# Editing a minibinder against a DUF3347 domain

The target is a DUF3347 domain-containing protein from Bacteroidota.

Target sequence: MKKYIITALFSLFAIASVSAQLKSDAQVSKLYQNYISIKDALASDNADKTSKAATEFIKTASAIDYKILSEGNVNTLKKDATAISNASDIAVQRETFFNLSDNMIALTKQFKISANPVFVQYCPMADGSWLSNEKKIINPYYGSSMLSCGSVKSEIK

Starting binder sequence: SEERRRLIRKARFMARRIARRARAFREQMRFLIEEGRYDQARRVYRDFMGMLSYMLYKLEQVLRQI

Structure prediction before any mutation:
């Protein structure tokens, strides 16, 4: 009887821990979806869509539980997204996006941000990285000027 | 002061990043011109100059605070 009670308690603790991690991953995954919308808008040379996508990113970041992401981390993400949201010049948006991308890549070390593989991509001409849902290179830093500039550096499963 | 040292480190990082991107731009521009891809070269030039202008503006703001 003691053996089965201890096993049952350990199983309930394991279930609760997995559930908490899944909720944390879902909140960060929503943030990642907003990040991809920013990336895609930049790749399409569209400053207005970029600003709107950055506004949605700010809303999601503001809603993340501070127990999941520290106030400092959230504020850093929001600072970059706010600069992107407030800019009308795509060059300002793209320059700010370097740091946002670096911080999003860092989150993949702690959270499962997608059910599907995520790719870290890099363009030597930009000296910059980004995350993508696809292996196909669609460059957010240069858009149509060098849309296919880059390569997949790593895959996050 | 600690704040002054932080600003100096930030300025050094920004300057190194500008230098790396300028070298990458120079290499790509040489390639595009040698290949006769002048329309693409003009677009890349405009995009890079816009980003460079903003990088330089940000660096200037940091330097003024030192």
């Amino acid at each position: 009887m003691k053996k089965y009670i201890i096993t049952a308690l350990f199983s309930l603790f394991a279930i609760a821990s997995v559930s908490a991690q899944l909720k944390s991953d879902a909140q960060v995954s929503k943030l990642y979806q907003n990040y991809i919308s920013i990336k895609d808008a930049l790749a399409s040379d569209n400053a207005d869509k970029t600003s709107k996508a950055a506004t949605e990113f700010i809303k999601t970041a503001s809603a993340i539980d501070y127990k999941i992401l520290s106030e400092g981390n959230v504020n850093t993400l929001k600072k970059d997204a706010t600069a992107i949201s407030n800019a009308s010049d795509i060059a300002v948006q793209r320059e700010t996006f370097f740091n946002l991308s670096d911080n999003m890549i860092a989150l993949t070390k702690q959270f499962k941000i997608s059910a599907n593989p995520v790719f870290v991509q890099y363009c030597p001409m930009a000296d910059g990285s980004w995350l993508s849902n696809e292996k196909k290179i669609i460059n957010p830093y240069y858009g149509s000027s060098m849309l296919s500039c880059g390569s997949v550096k790593s895959e996050i499963k | 002061s600690e704040e002054r040292r932080r600003l100096i480190r930030k300025a050094r990082f920004m300057a190194r990043r500008i230098a790396r991107r300028a070298r990458a731009f120079r290499e790509q521009m040489r390639f595009l011109i040698e290949e006769g891809r002048y329309d693409q070269a003009r677009r890349v030039y405009r995009d890079f100059m816009g980003m460079l202008s903003y990088m330089l503006y940000k660096l200037e703001q940091v330097l003024r605070q030192i």

Every structure and binding effect described here is a computer prediction, not a measurement.

## The middle of helix 1

What happens when the binder's first helix takes the edit R20L? Predicted binding is much weaker. R20 only grazes the target's D127, yet with leucine no reliable bound arrangement emerges. A positive charge near that aspartate may matter more than the light contact suggests.

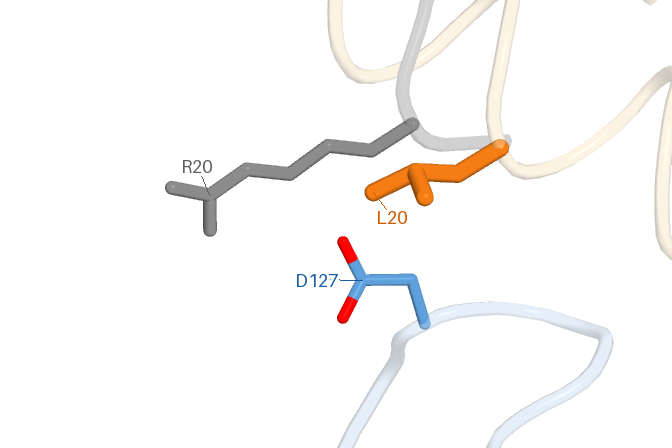
R20L beside the target's D127, with the old side chain in gray, the new one in orange and target residues in blue. Only one of the repeated predictions is pictured each time, with dashes for its possible hydrogen bonds; the text goes by what most predictions agree on, which may be fewer bonds.

Can lysine stand in for the next arginine, as R21K? This edit is predicted to weaken binding greatly. R21 forms a salt bridge with the target's E95, packs against F98 and hydrogen-bonds to the backbone of A126, while the lysine variant cannot be placed with confidence. Lysine keeps the charge, so arginine's reach and flat, hydrogen-bonding tip probably count too.

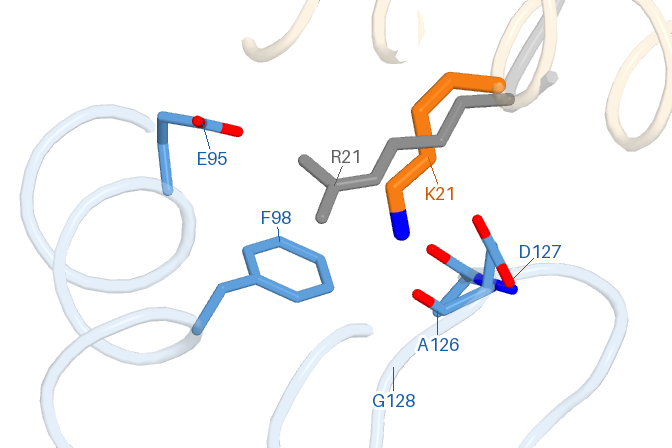
R21K laid onto the earlier design's pose, with the target's E95, F98, A126 and D127.

How does A22S fare, one position along? It is predicted to bind better and becomes the working design. Neither alanine nor serine has a lasting contact with the target here, so the contacts leave the gain unexplained.

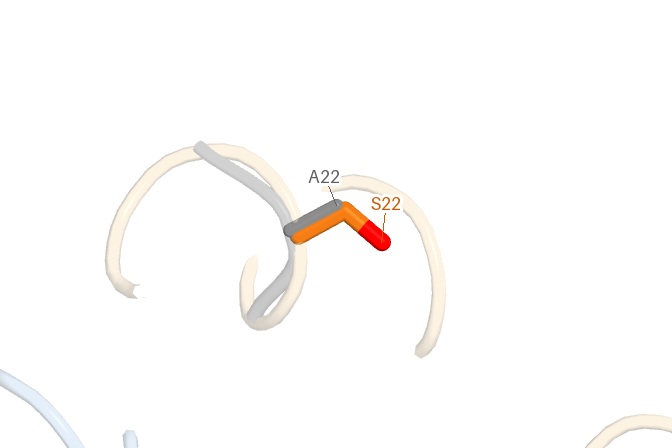
A22S, with no target residue close enough to draw.

What about an aromatic side chain, R21Y? This variant is expected to be a far weaker binder, and its placement on the target is uncertain. Tyrosine could in principle lie against the target's F98, but it has no charge to replace arginine's salt bridge with E95.

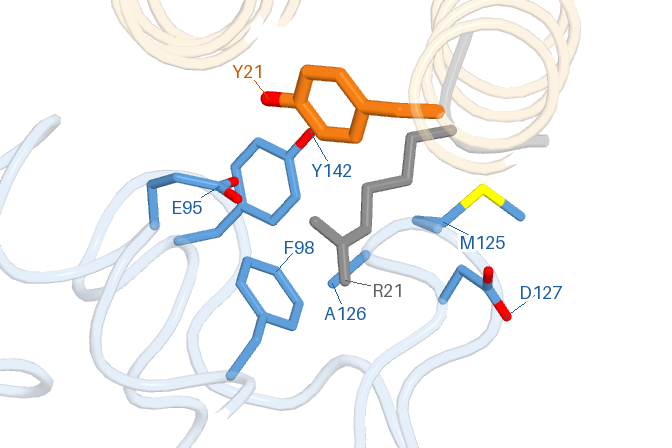
R21Y laid onto the earlier design's pose, with the target's E95, F98, A126 and Y142.

## Further along helix 1

Does R26L make a difference? It is predicted to strengthen binding and joins A22S in the working design. Position 26 has no steady contact with the target before or after, although the binder's M51 now packs against the target's R94. Any benefit is presumably indirect, perhaps through how the binder's helices settle.

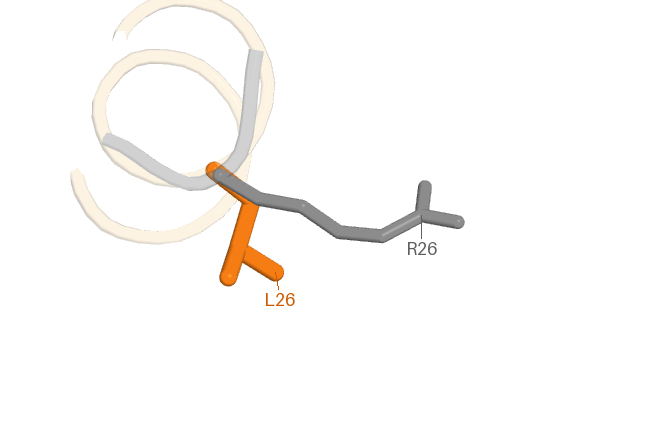
R26L, with no target residue near enough to be shown.

What does shortening a side chain with Q28A do? Predicted binding is stronger, and the edit is kept. Glutamine rested against the target's M125 and M146. Alanine touches only M125, but the binder's F31 now reaches that methionine too. A small side chain seems to let this part of the helix close around M125.

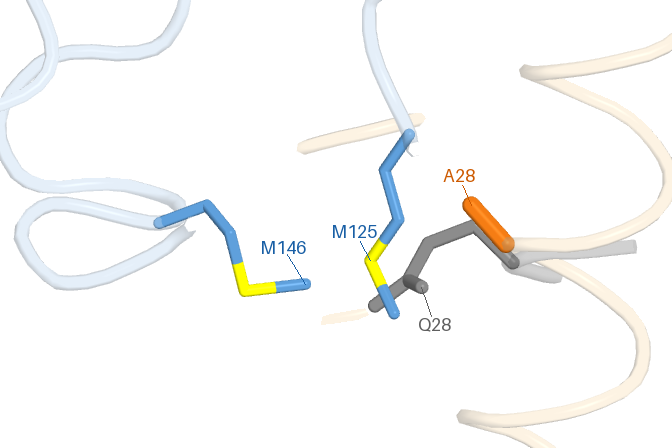
Q28A with the target's M125 and M146.

Are two hydrophobic residues interchangeable in F25I? The variant is predicted to bind worse. Both side chains merely brush the target's M125 and Y142, and the differences appear on the binder's second helix. D47 gains a salt bridge with the target's R94 but loses its packing on Y142 and its hydrogen bond to S145, and M51 also leaves Y142. The phenylalanine ring may help hold these neighbors in position.

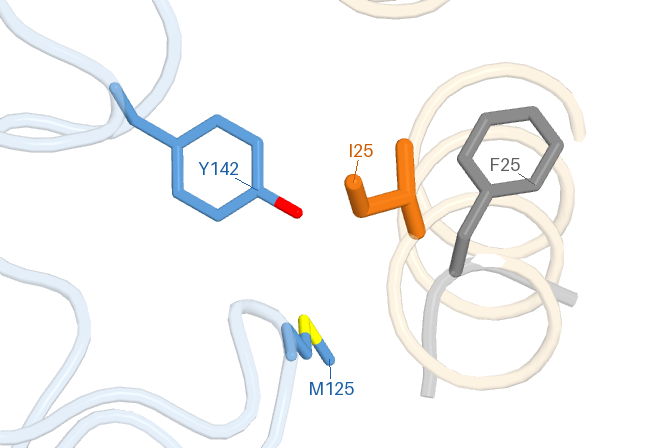
F25I with the target's M125 and Y142.

## Helix 1 opposite the target's acidic residues

What follows from R17A? It is predicted to weaken binding. R17 forms a salt bridge with the target's D102, which alanine can neither reach nor pair with. The binder's M51 also slips off Y142, so the effect may spread beyond the missing charge pair.

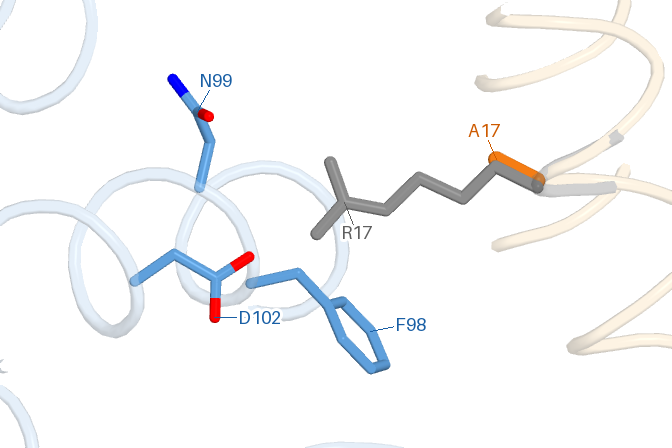
R17A with the target's F98, N99 and D102.

How does a ring without a hydroxyl do, in R21F? Predicted binding is far weaker. Phenylalanine settles against the target's A126, giving up both the E95 salt bridge and the packing on F98. The binder's R17 now leans on F98, but that appears to be poor compensation.

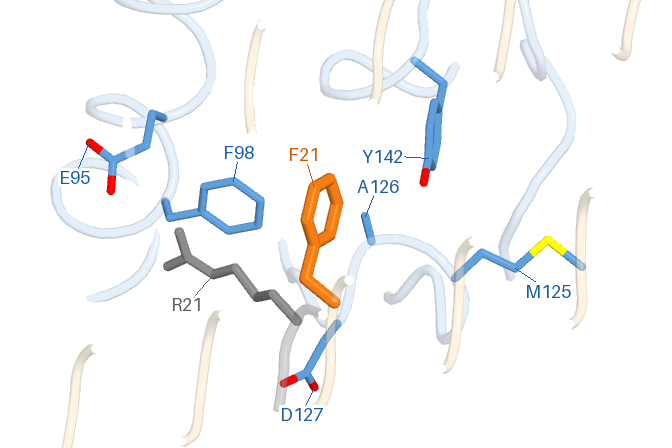
R21F with the target's E95, F98, A126 and Y142.

## Around the target's loops

What does V44D do in the binder's second helix? It is expected to make a much weaker binder. V44 nestles against the target's Y142, S145 and M146, and with aspartate there is no dependable model of the complex. Burying a charge in this largely nonpolar spot would mean stripping away its water with little in return, which is the likely cost.

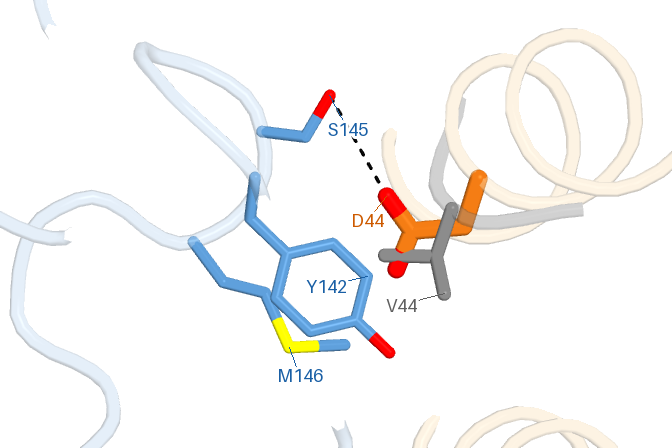
V44D with the target's Y142, S145 and M146.

Back on helix 1, does F31L matter? Predicted binding is essentially unchanged, and the working design keeps F31. Phenylalanine packs against the target's M125, whereas leucine only skims it. Close packing from this position therefore seems dispensable.

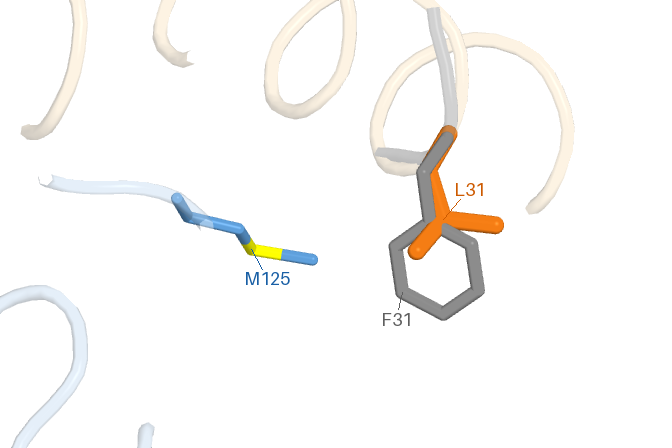
F31L beside the target's M125.

How does a larger side chain fare in A28H? It is predicted to bind worse. Histidine adds a contact with the target's M146 to the one with M125, but the binder's F31 loses its hold on M125, much as with the original glutamine. Since F31L made little difference, that loss may simply signal a poorer fit around a bulky, polar residue.

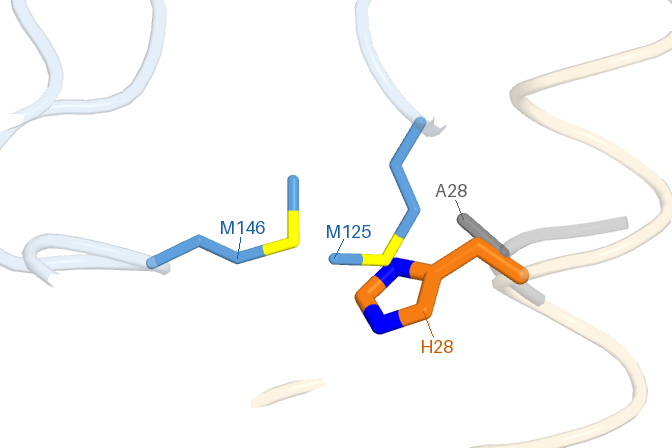
A28H with the target's M125 and M146.

And an uncharged polar residue, V44Q? This edit is predicted to weaken binding sharply. Glutamine keeps the contact with the target's Y142 but loses S145 and M146. The binder's D47 lets go of both Y142 and S145, and M51 trades the target's R94 for F98. Taken with V44D, this suggests that the site needs a compact, nonpolar side chain, and that avoiding a charge is not enough.

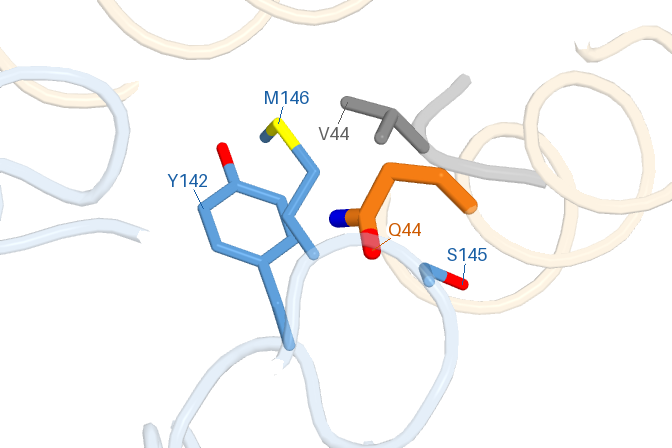
V44Q with the target's Y142, S145 and M146.

## Across both helices

Can a long, flexible side chain serve in R21M? The variant is predicted to bind much worse. Methionine preserves the packing on the target's F98, and the binder's R17 joins it there, but the salt bridge with E95 is gone. Methionine offers packing without charge and lysine offers charge with a different shape, so the position probably needs arginine's combination.

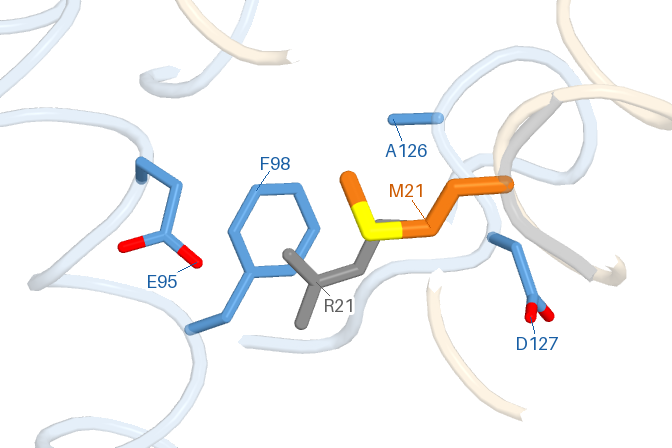
R21M with the target's E95, F98, A126 and D127.

What does reversing a charge on helix 2 do, with R46E? Predicted binding stays about level, and the edit is not adopted. R46 only just reaches the target's S145, and glutamate makes no lasting contact. This position seems peripheral enough to accept either charge.

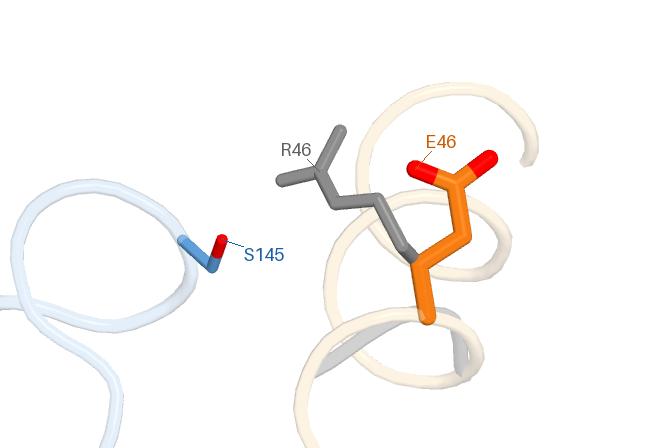
R46E beside the target's S145.

How does F25M turn out on helix 1? It is expected to be a far weaker binder. Methionine packs against the target's Y142, which phenylalanine only brushed, but the binder's D47 and M51 both lose that tyrosine, and M51 also leaves E95. As with isoleucine, the neighbors come away from Y142, which supports the idea that the ring acts as a brace.

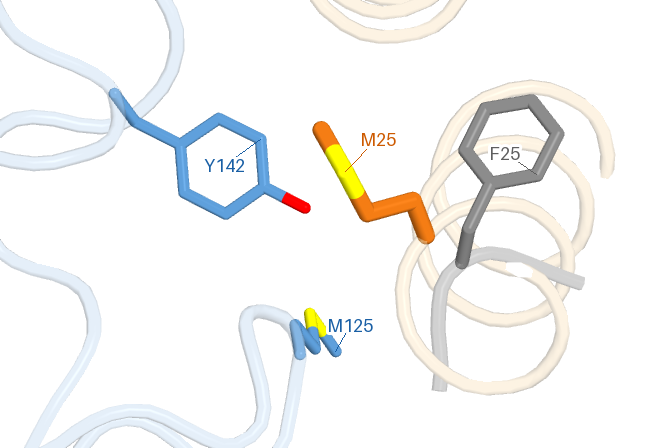
F25M with the target's M125 and Y142.

## What the target wants

The best design overall carries A22S+R26L+Q28A. It is predicted to bind far better than the starting binder, and its interface is modelled with confidence.

Final binder sequence: SEERRRLIRKARFMARRIARRSRAFLEAMRFLIEEGRYDQARRVYRDFMGMLSYMLYKLEQVLRQI

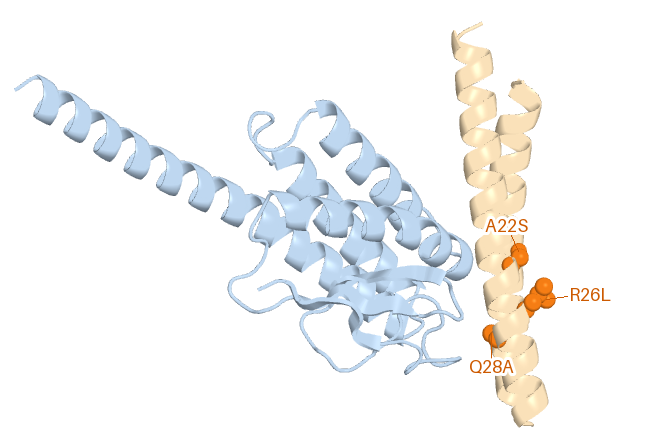
The final complex, with the target in pale blue, the binder in pale orange and side chains that differ from the start as orange spheres.

The predictions favor a row of arginines on helix 1 facing the target's acidic residues. In the final model, R17 pairs with D102, R20 with D127, and R21 with E95 while also lying against F98. None of the replacements tried at position 21 comes close, even lysine.

At the target's loops, they favor snug nonpolar packing: a small A28 against M125, which A24 and F31 also touch, and a compact V44 against Y142, S145 and M146. The aromatic F25 seems to support this area despite little direct contact. The binder's S22 and L26 are favored too, though neither touches the target steadily.

The rest of helix 2 completes the modelled interface, although these positions were not varied. Its Q40 and D47 hydrogen-bond to the target's S145, and D47 and M51 pack on Y142. The binder's M51, Y54 and M55 cover the target helix around E95, with which K58 forms another salt bridge.

The predictions argue against removing the paired arginines, putting a polar or charged residue at binder position 44, enlarging position 28, or trading the ring at position 25 for an aliphatic chain. The binder's F31 and R46 appear more forgiving.